Nanobody substitutions against THEM4

The target is the acyl-coenzyme A thioesterase THEM4 from Candidatus Cloacimonadota: MENKEYQKCFVCGKENPIGLKVDFSLDDSGNATAKLMIASDYEGYPGVVHGGIISTLLDEAMAKAVFALGKAAFTANMSLKYRRQLSSNTPVTLEGRITTDRGRFIKTAATIFDDDGIYAEAEALFVLPRK

The starting binder is a nanobody, numbered sequentially along its chain: QVQLQESGGGLVQPGGSLRLSCIASGRTSSLDWFGWFRQVPGKERTFVSGINDIIGELYYVNSVKGRFTISRDRAKNTVYLQMNSLKPEDTAVYYCAAYDGDDADYYWGQGTQVTVSS

This is the structural model for those sequences.
Amino acid sequence: MENKEYQKCFVCGKENPIGLKVDFSLDDSGNATAKLMIASDYEGYPGVVHGGIISTLLDEAMAKAVFALGKAAFTANMSLKYRRQLSSNTPVTLEGRITTDRGRFIKTAATIFDDDGIYAEAEALFVLPRK
Amino acid sequence: QVQLQESGGGLVQPGGSLRLSCIASGRTSSLDWFGWFRQVPGKERTFVSGINDIIGELYYVNSVKGRFTISRDRAKNTVYLQMNSLKPEDTAVYYCAAYDGDDADYYWGQGTQVTVSS
């Protein structure tokens, strides 16, 4: 099956038994978006989603925006800002977008938020490999 | 050079279905991504759906998710867009696209008109 290898993706893969199974789509502006709740299985401190899980979600959201348009780029660097603690089982929206596209170098941003504000945000540089 | 040729557009009533086809020819061996964009007169071309052959992932814009299905027949160098439950809002010229990562640019078809009207 052509999609079987990617089905083990930790964030979006259907065949990863511990995966987050996030279902991304693109909005009309080309942003990758998803709605999710993160189960208590992914906590760091009791009741609180592990910061590493949040970073993984933000990275994947940015990657989805890039890959959806055919750009097979890899994350070269990422910086995160954690704004509010995210309690487990809290409904949130995850969004990733391209902010600057300069051929081989693509800048991106991502946010995880609800109606009350932002829990975390990231910026990243993606790079298309040279051949 | 790579050439992309769409077919399958037409006039259909709301709720109906169409299947778009896009045949790729020329130097296609380096192309690992194919997709569909659409354009309404006076507006920019917008993303509809894409398929990444390397990782086997499918992408959809929210407004078509669950109604449209992208697929590919690698043996025929053809990509398809099955469009079900069509709405007047889906009326547009649909363009097949292939992305060339070496040039950081797209190859485009000529477009096929889809019109959803009573």

All structures and binding outcomes here come from computation, not from measurement.

Once Tyr106 to Val is in the binder's CDR3, predicted affinity is far lower than for the reference, the best design so far, which here is the starting one. Tyr106 hydrogen bonds to the backbone of target Leu69. Valine is short and has no polar group to keep that bond, and the variant cannot be placed reliably on the target.

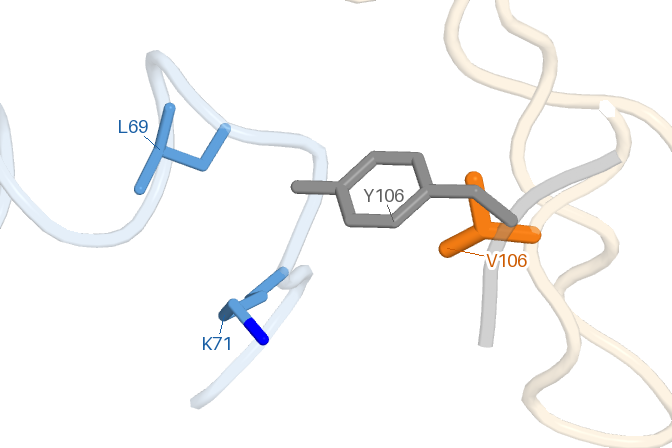
Tyr106 to Val, overlaid on the reference pose near target Leu69 and Lys71, with the old side chain gray, the new one orange and target residues blue. Dashes in these pictures mark polar contacts in a single prediction; the description keeps to bonds found in a majority of the models.

The predicted interaction suffers badly with Ile55 to Trp in CDR2 and Tyr106 to Arg together. In the reference, Ile55 rests against target Tyr6 and Phe67. The variant has no dependable pose, so the bulkier tryptophan and the loss of the tyrosine cannot be judged separately.

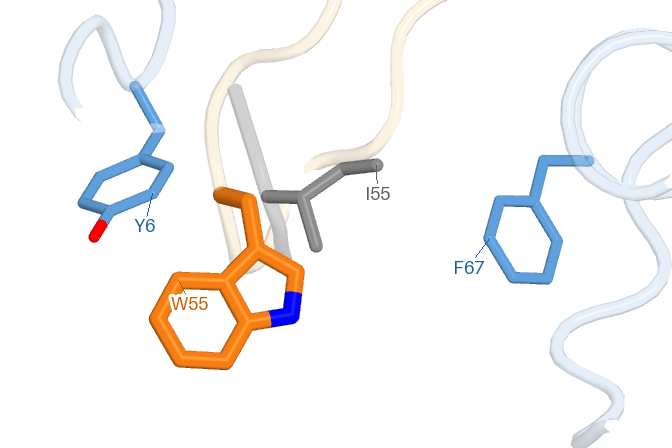
Ile55 to Trp beside target Tyr6 and Phe67.

Gly101 to Phe, in CDR3, is expected to weaken binding. The glycine only grazes target Leu128, while the new ring lies against Ala72 and Pro129. The added contact does not pay off, perhaps because the loop accommodates a large, rigid side chain poorly.

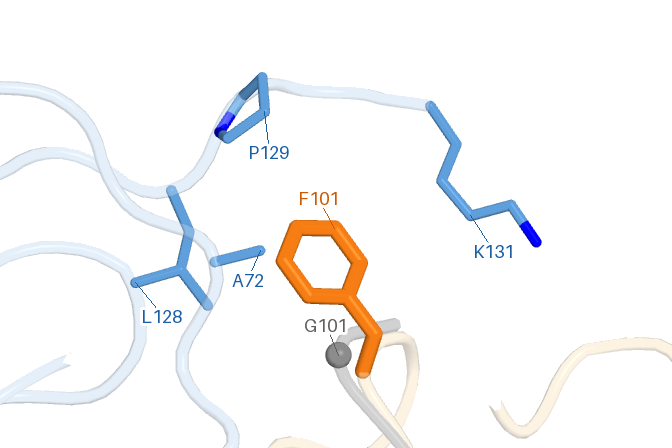
Gly101 to Phe among target Ala72, Leu128, Pro129 and Lys131.

Glu57 to Tyr in CDR2, paired with Tyr106 to Leu, seems to hurt predicted binding severely. Glu57 touches target Tyr6 and forms a salt bridge with Lys64, although it also sits near the like charge of target Glu60. The pair removes both that bridge and the hydroxyl at binder position 106, and no convincing complex emerges.

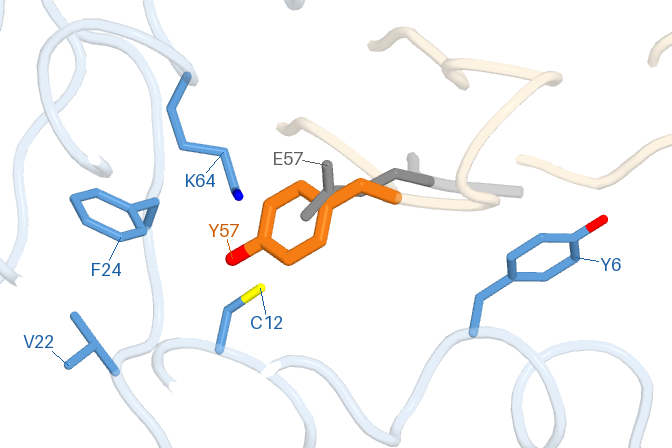
Glu57 to Tyr near target Tyr6, Phe24 and Lys64.

When Tyr59 to Ile is introduced into CDR2, predicted binding declines. The tyrosine lies on the target helix at Phe67 and Ala68. Isoleucine keeps Ala68 but trades Phe67 for strand residues Ser25 and Leu26, which suggests that a flat ring suits the helix better. Binder Phe47 also loses target Leu69, and binder Asp102 loses its salt bridge to Lys131.

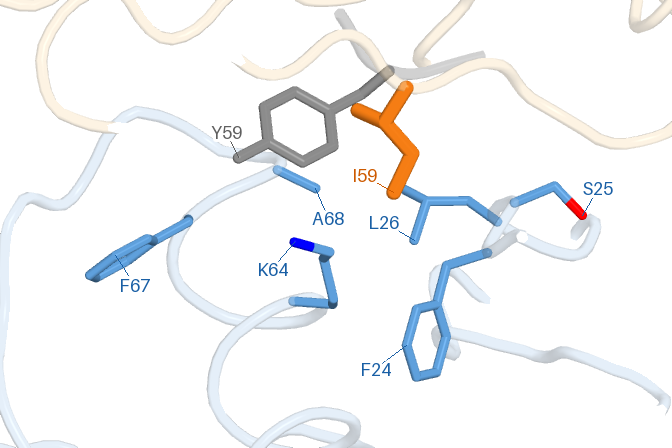
Tyr59 to Ile among target Ser25, Leu26, Phe67 and Ala68.

The mutant carrying Gly56 to Arg in CDR2 and Tyr99 to Phe in CDR3 is predicted to bind more tightly than the reference. Gly56 has no lasting contact, whereas Arg56 leans on target Lys4 and makes a backbone-to-backbone hydrogen bond with Tyr6. Phe99 keeps the tyrosine's contacts with target Gly70 and Lys71 and adds Leu128, a natural partner for a nonpolar ring. Nearby, binder Tyr59 gains target Leu26 as binder Phe47 and Tyr60 let go of it. Neither substitution is tested alone, so the credit belongs to the pair, and both enter the reference.

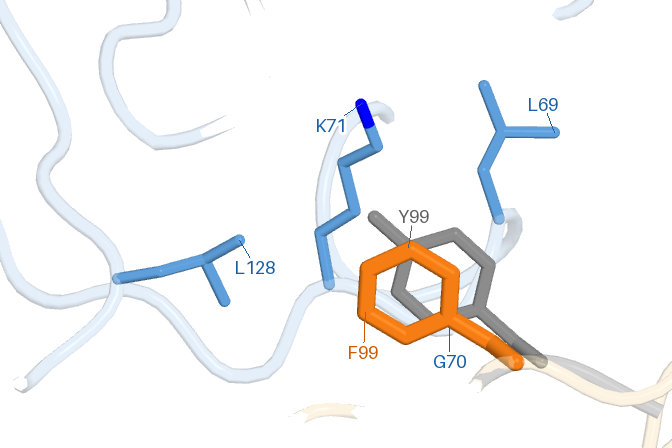
Tyr99 to Phe beside target Gly70, Lys71 and Leu128.

With Gly101 to Gln in the sequence, predicted affinity is higher. In this reference the glycine only brushes target Arg104. Glutamine packs against target Ala72 and hydrogen bonds to the backbone of Gly70 and Ala72. Phenylalanine also reaches Ala72, on the earlier background, so the likely difference is a flexible side chain whose amide can pair with the loop's backbone. Gln101 is carried forward.

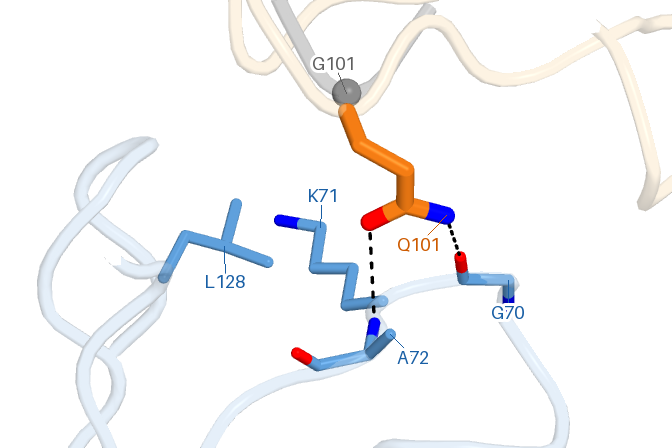
Gly101 to Gln beside target Gly70, Lys71 and Ala72.

The modelled interaction suffers greatly in the variant combining Ile55 to Phe and Tyr106 to Trp. In the reference, Ile55 touches target Tyr6, and Tyr106 now lies against Lys71 as well as bonding to Leu69. With both side chains enlarged, the binding pose is too uncertain to show which is responsible.

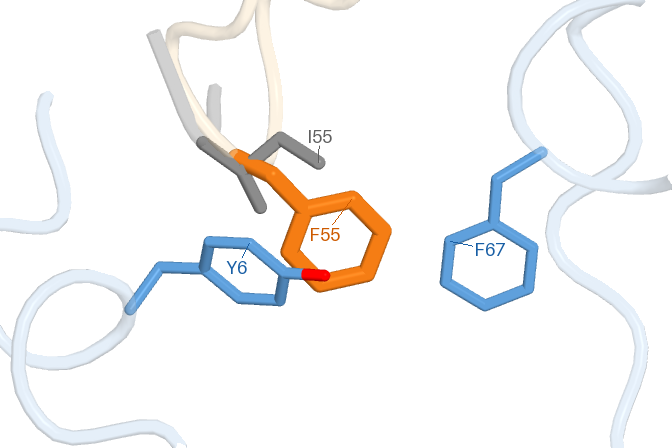
Ile55 to Phe, overlaid on the reference pose near target Tyr6 and Phe67.

Trp33 to Asn in CDR1, together with Ala104 to Gln in CDR3, is expected to weaken binding sharply. Trp33 covers target Ala68, Leu69 and Gly70 and hydrogen bonds to the Ala68 backbone, while asparagine packs and bonds only at Gly70. Binder Gln104 keeps the alanine's contact with target Arg104 but loses Gly103. Binder Phe47 leaves Leu69 and Gln101 loses its bond to Gly70, although CDR2 gains contacts with Phe67 and Ala72. The cost cannot be assigned to either substitution.

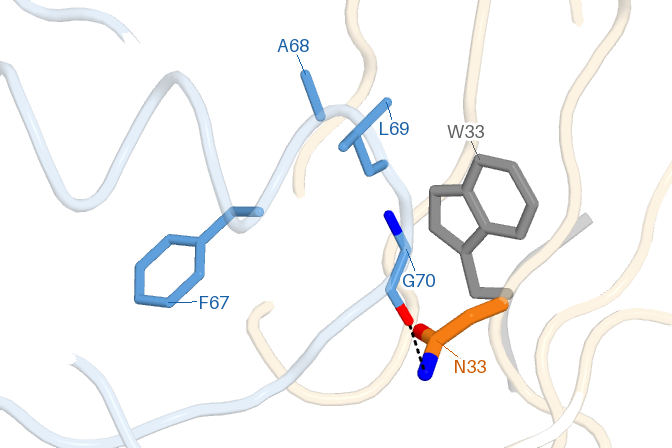
Trp33 to Asn along target Phe67, Ala68, Leu69 and Gly70.

On its own, Tyr106 to Trp seems to do great harm to predicted binding. The tyrosine's contacts with target Leu69 and Lys71 give way to no trustworthy pose. Tryptophan is aromatic and can donate a hydrogen bond, so the site probably depends on tyrosine's particular shape and reach. This substitution could by itself account for the earlier result with Ile55 to Phe.

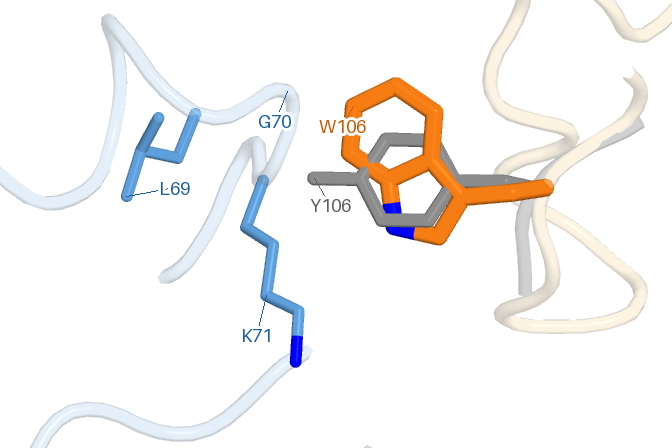
Tyr106 to Trp beside target Leu69, Gly70 and Lys71.

When Tyr59 to Phe is introduced, predicted binding holds about steady. The ring keeps target Leu26, Phe67 and Ala68 and adds Lys64. Elsewhere, CDR2 gains contacts with Phe67 and Ala72, while binder Ser63 loses its bonds to Asp28. Set beside the isoleucine result, this suggests that the ring matters and the hydroxyl is dispensable. The reference keeps Tyr59.

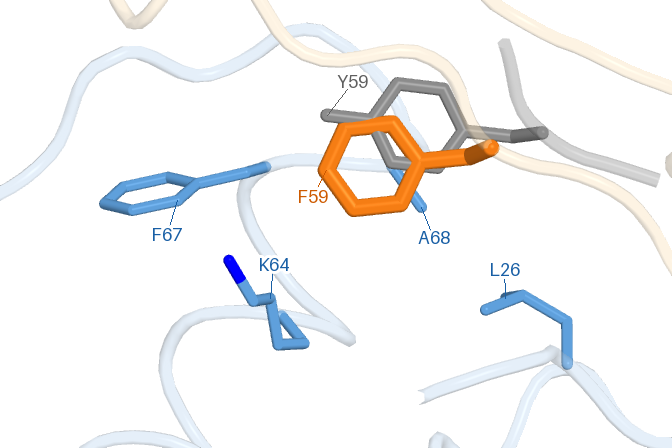
Tyr59 to Phe among target Leu26, Lys64, Phe67 and Ala68.

The Ala104 to Met mutant is predicted to bind less tightly than the reference. The binder's alanine sits against target Gly103 and Arg104. Methionine keeps Arg104 but exchanges Gly103 for Leu128, and binder Gln101 loses its bond to Gly70. Glutamine here also loses Gly103, so a small side chain may let CDR3 sit closer to this target loop.

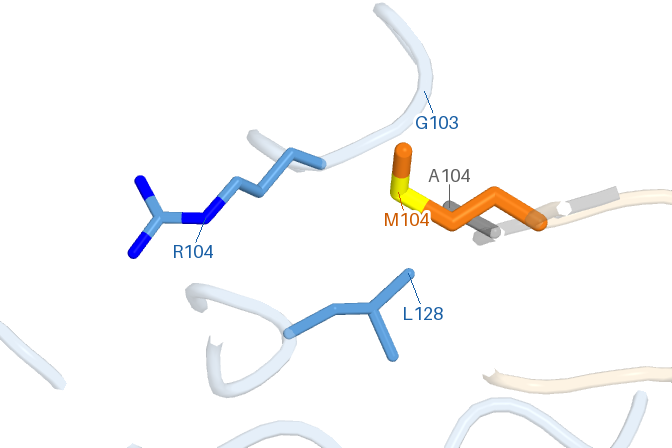
Binder Ala104 to Met beside target Gly103, Arg104 and Leu128.

Once Ser30 to Gly in CDR1 and Tyr106 to Trp are both in the sequence, predicted affinity is far lower. Ser30 has no regular contact with the target, and the variant settles into no reliable pose. Trp106 alone does the same, so this trial says little about the glycine.

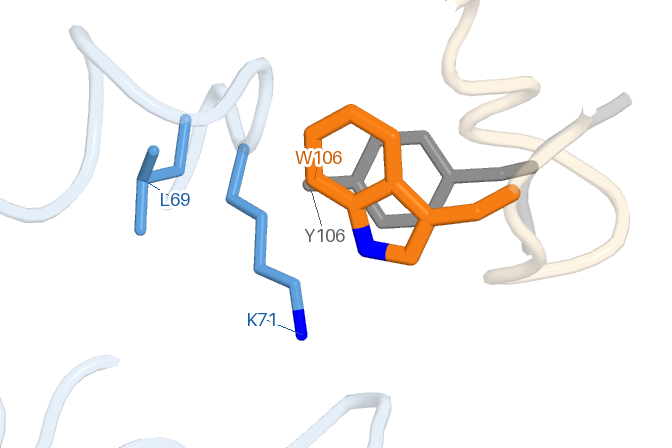
Tyr106 to Trp near target Leu69 and Lys71.

The predicted interaction between the target and the Tyr106 to Leu variant suffers heavily. Leucine is hydrophobic but cannot replace the hydrogen bond to target Leu69, and its placement is again uncertain. The earlier pairing with Glu57 to Tyr therefore reveals little about the worth of the Glu57 salt bridge.

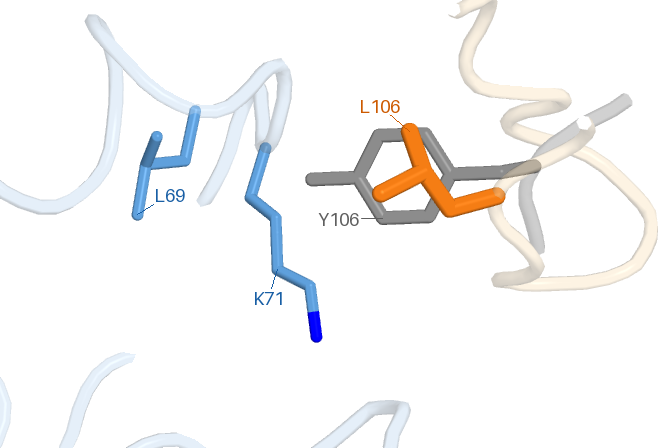
Tyr106 to Leu near target Leu69 and Lys71.

Asp32 to Ser in CDR1, with Asp105 to Glu in CDR3, is expected to weaken binding. Neither aspartate engages the target consistently, Ser32 only skims Gly70, and Glu105 stays clear. Binder Trp33 loses its packing on Ala68 and Gln101 its bond to Gly70, while CDR2 gains contacts with Phe67 and Ala72. The effect may be indirect, and the contacts offer no clear explanation.

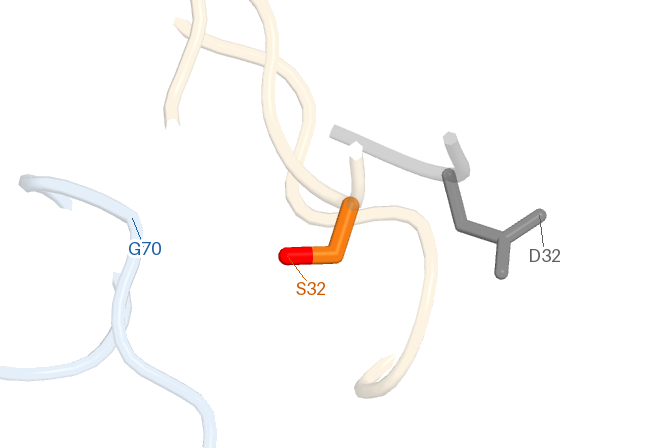
Asp32 to Ser near target Gly70.

Tyr106 to Asn appears to hurt predicted binding severely. Asparagine is polar but probably too short to reach target Leu69 or Lys71, and it makes no stable contact. The binder seems to shift: its Ile51 and Asp53 meet target Asn3, while its Asn62, Ser63 and Gln101 lose hydrogen bonds to Leu26, Asp28 and Gly70 respectively.

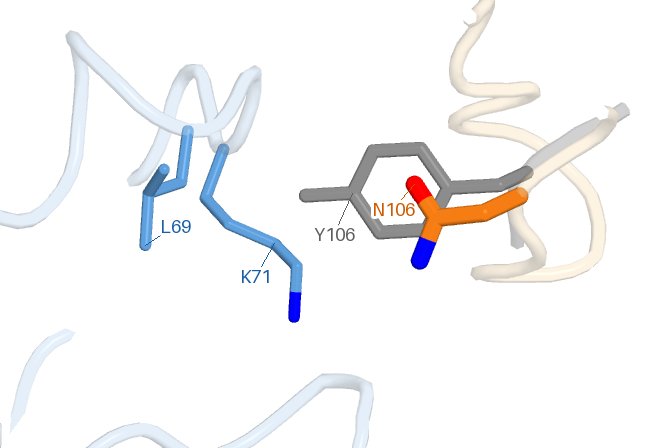
Tyr106 to Asn near target Leu69 and Lys71.

When Asp32 to Ser and Trp33 to Gly are introduced together, predicted binding stays about level. Glycine gives up the tryptophan's hold on target Ala68 and Leu69 and scarcely reaches Gly70. Ser32, unlike the aspartate, hydrogen bonds to the Gly70 backbone, and binder Asn52 packs on Gly70 and bonds to the Phe67 backbone. These gains may offset the missing ring and the bonds lost by binder Asn62, Ser63 and Gln101. Trp33 is thus replaceable in at least this setting, but the reference is unchanged.

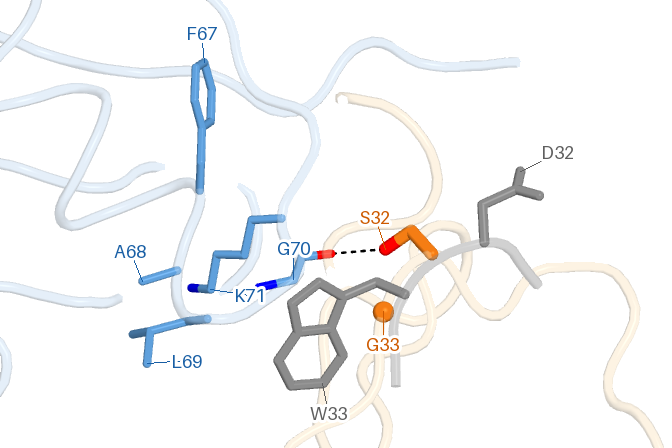
Trp33 to Gly and Asp32 to Ser along target Phe67 to Lys71.

The best design overall carries Gly56 to Arg, Tyr99 to Phe and Gly101 to Gln. It is predicted to bind far better than the start, with moderate confidence in the modelled interface. Its sequence is: QVQLQESGGGLVQPGGSLRLSCIASGRTSSLDWFGWFRQVPGKERTFVSGINDIIRELYYVNSVKGRFTISRDRAKNTVYLQMNSLKPEDTAVYYCAAFDQDDADYYWGQGTQVTVSS

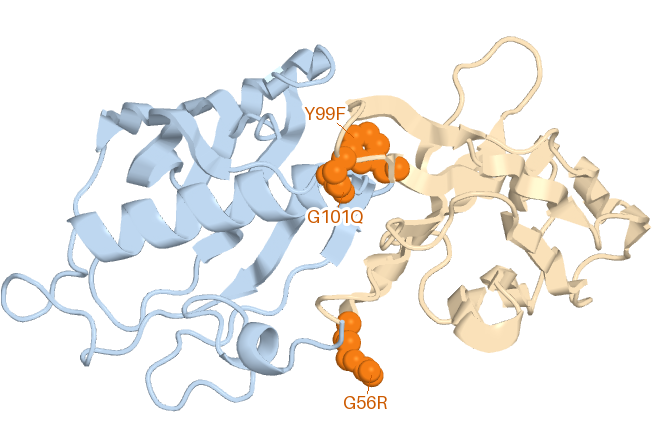
The final complex, with the target pale blue, the binder pale orange and the side chains that differ from the start as orange spheres.

The predictions favor a binder that grips the target's helix end and following loop, from Phe67 to Ala72, with aromatic packing and hydrogen bonds to the backbone. The clearest preference is tyrosine at binder position 106, reaching target Leu69 and Lys71. Position 101 favors glutamine, which bonds to Gly70 and Ala72. Position 59 favors a ring, tyrosine or phenylalanine, over target Leu26, Phe67 and Ala68, and position 104 favors the small alanine against target Gly103 and Arg104. Arg56 and Phe99 are supported as a pair, though only Phe99 keeps steady contacts in the final model.

Binder Trp33 covers target Ala68 to Gly70, but glycine is tolerated there alongside Ser32. Binder Ile55 on Tyr6, Glu57 with Lys64, and framework residues Phe37, Phe47 and Val61 to Ser63 complete the interface, though none is tested alone. The predictions argue most strongly against replacing Tyr106, and also against isoleucine at 59, phenylalanine at 101 and a long side chain at 104.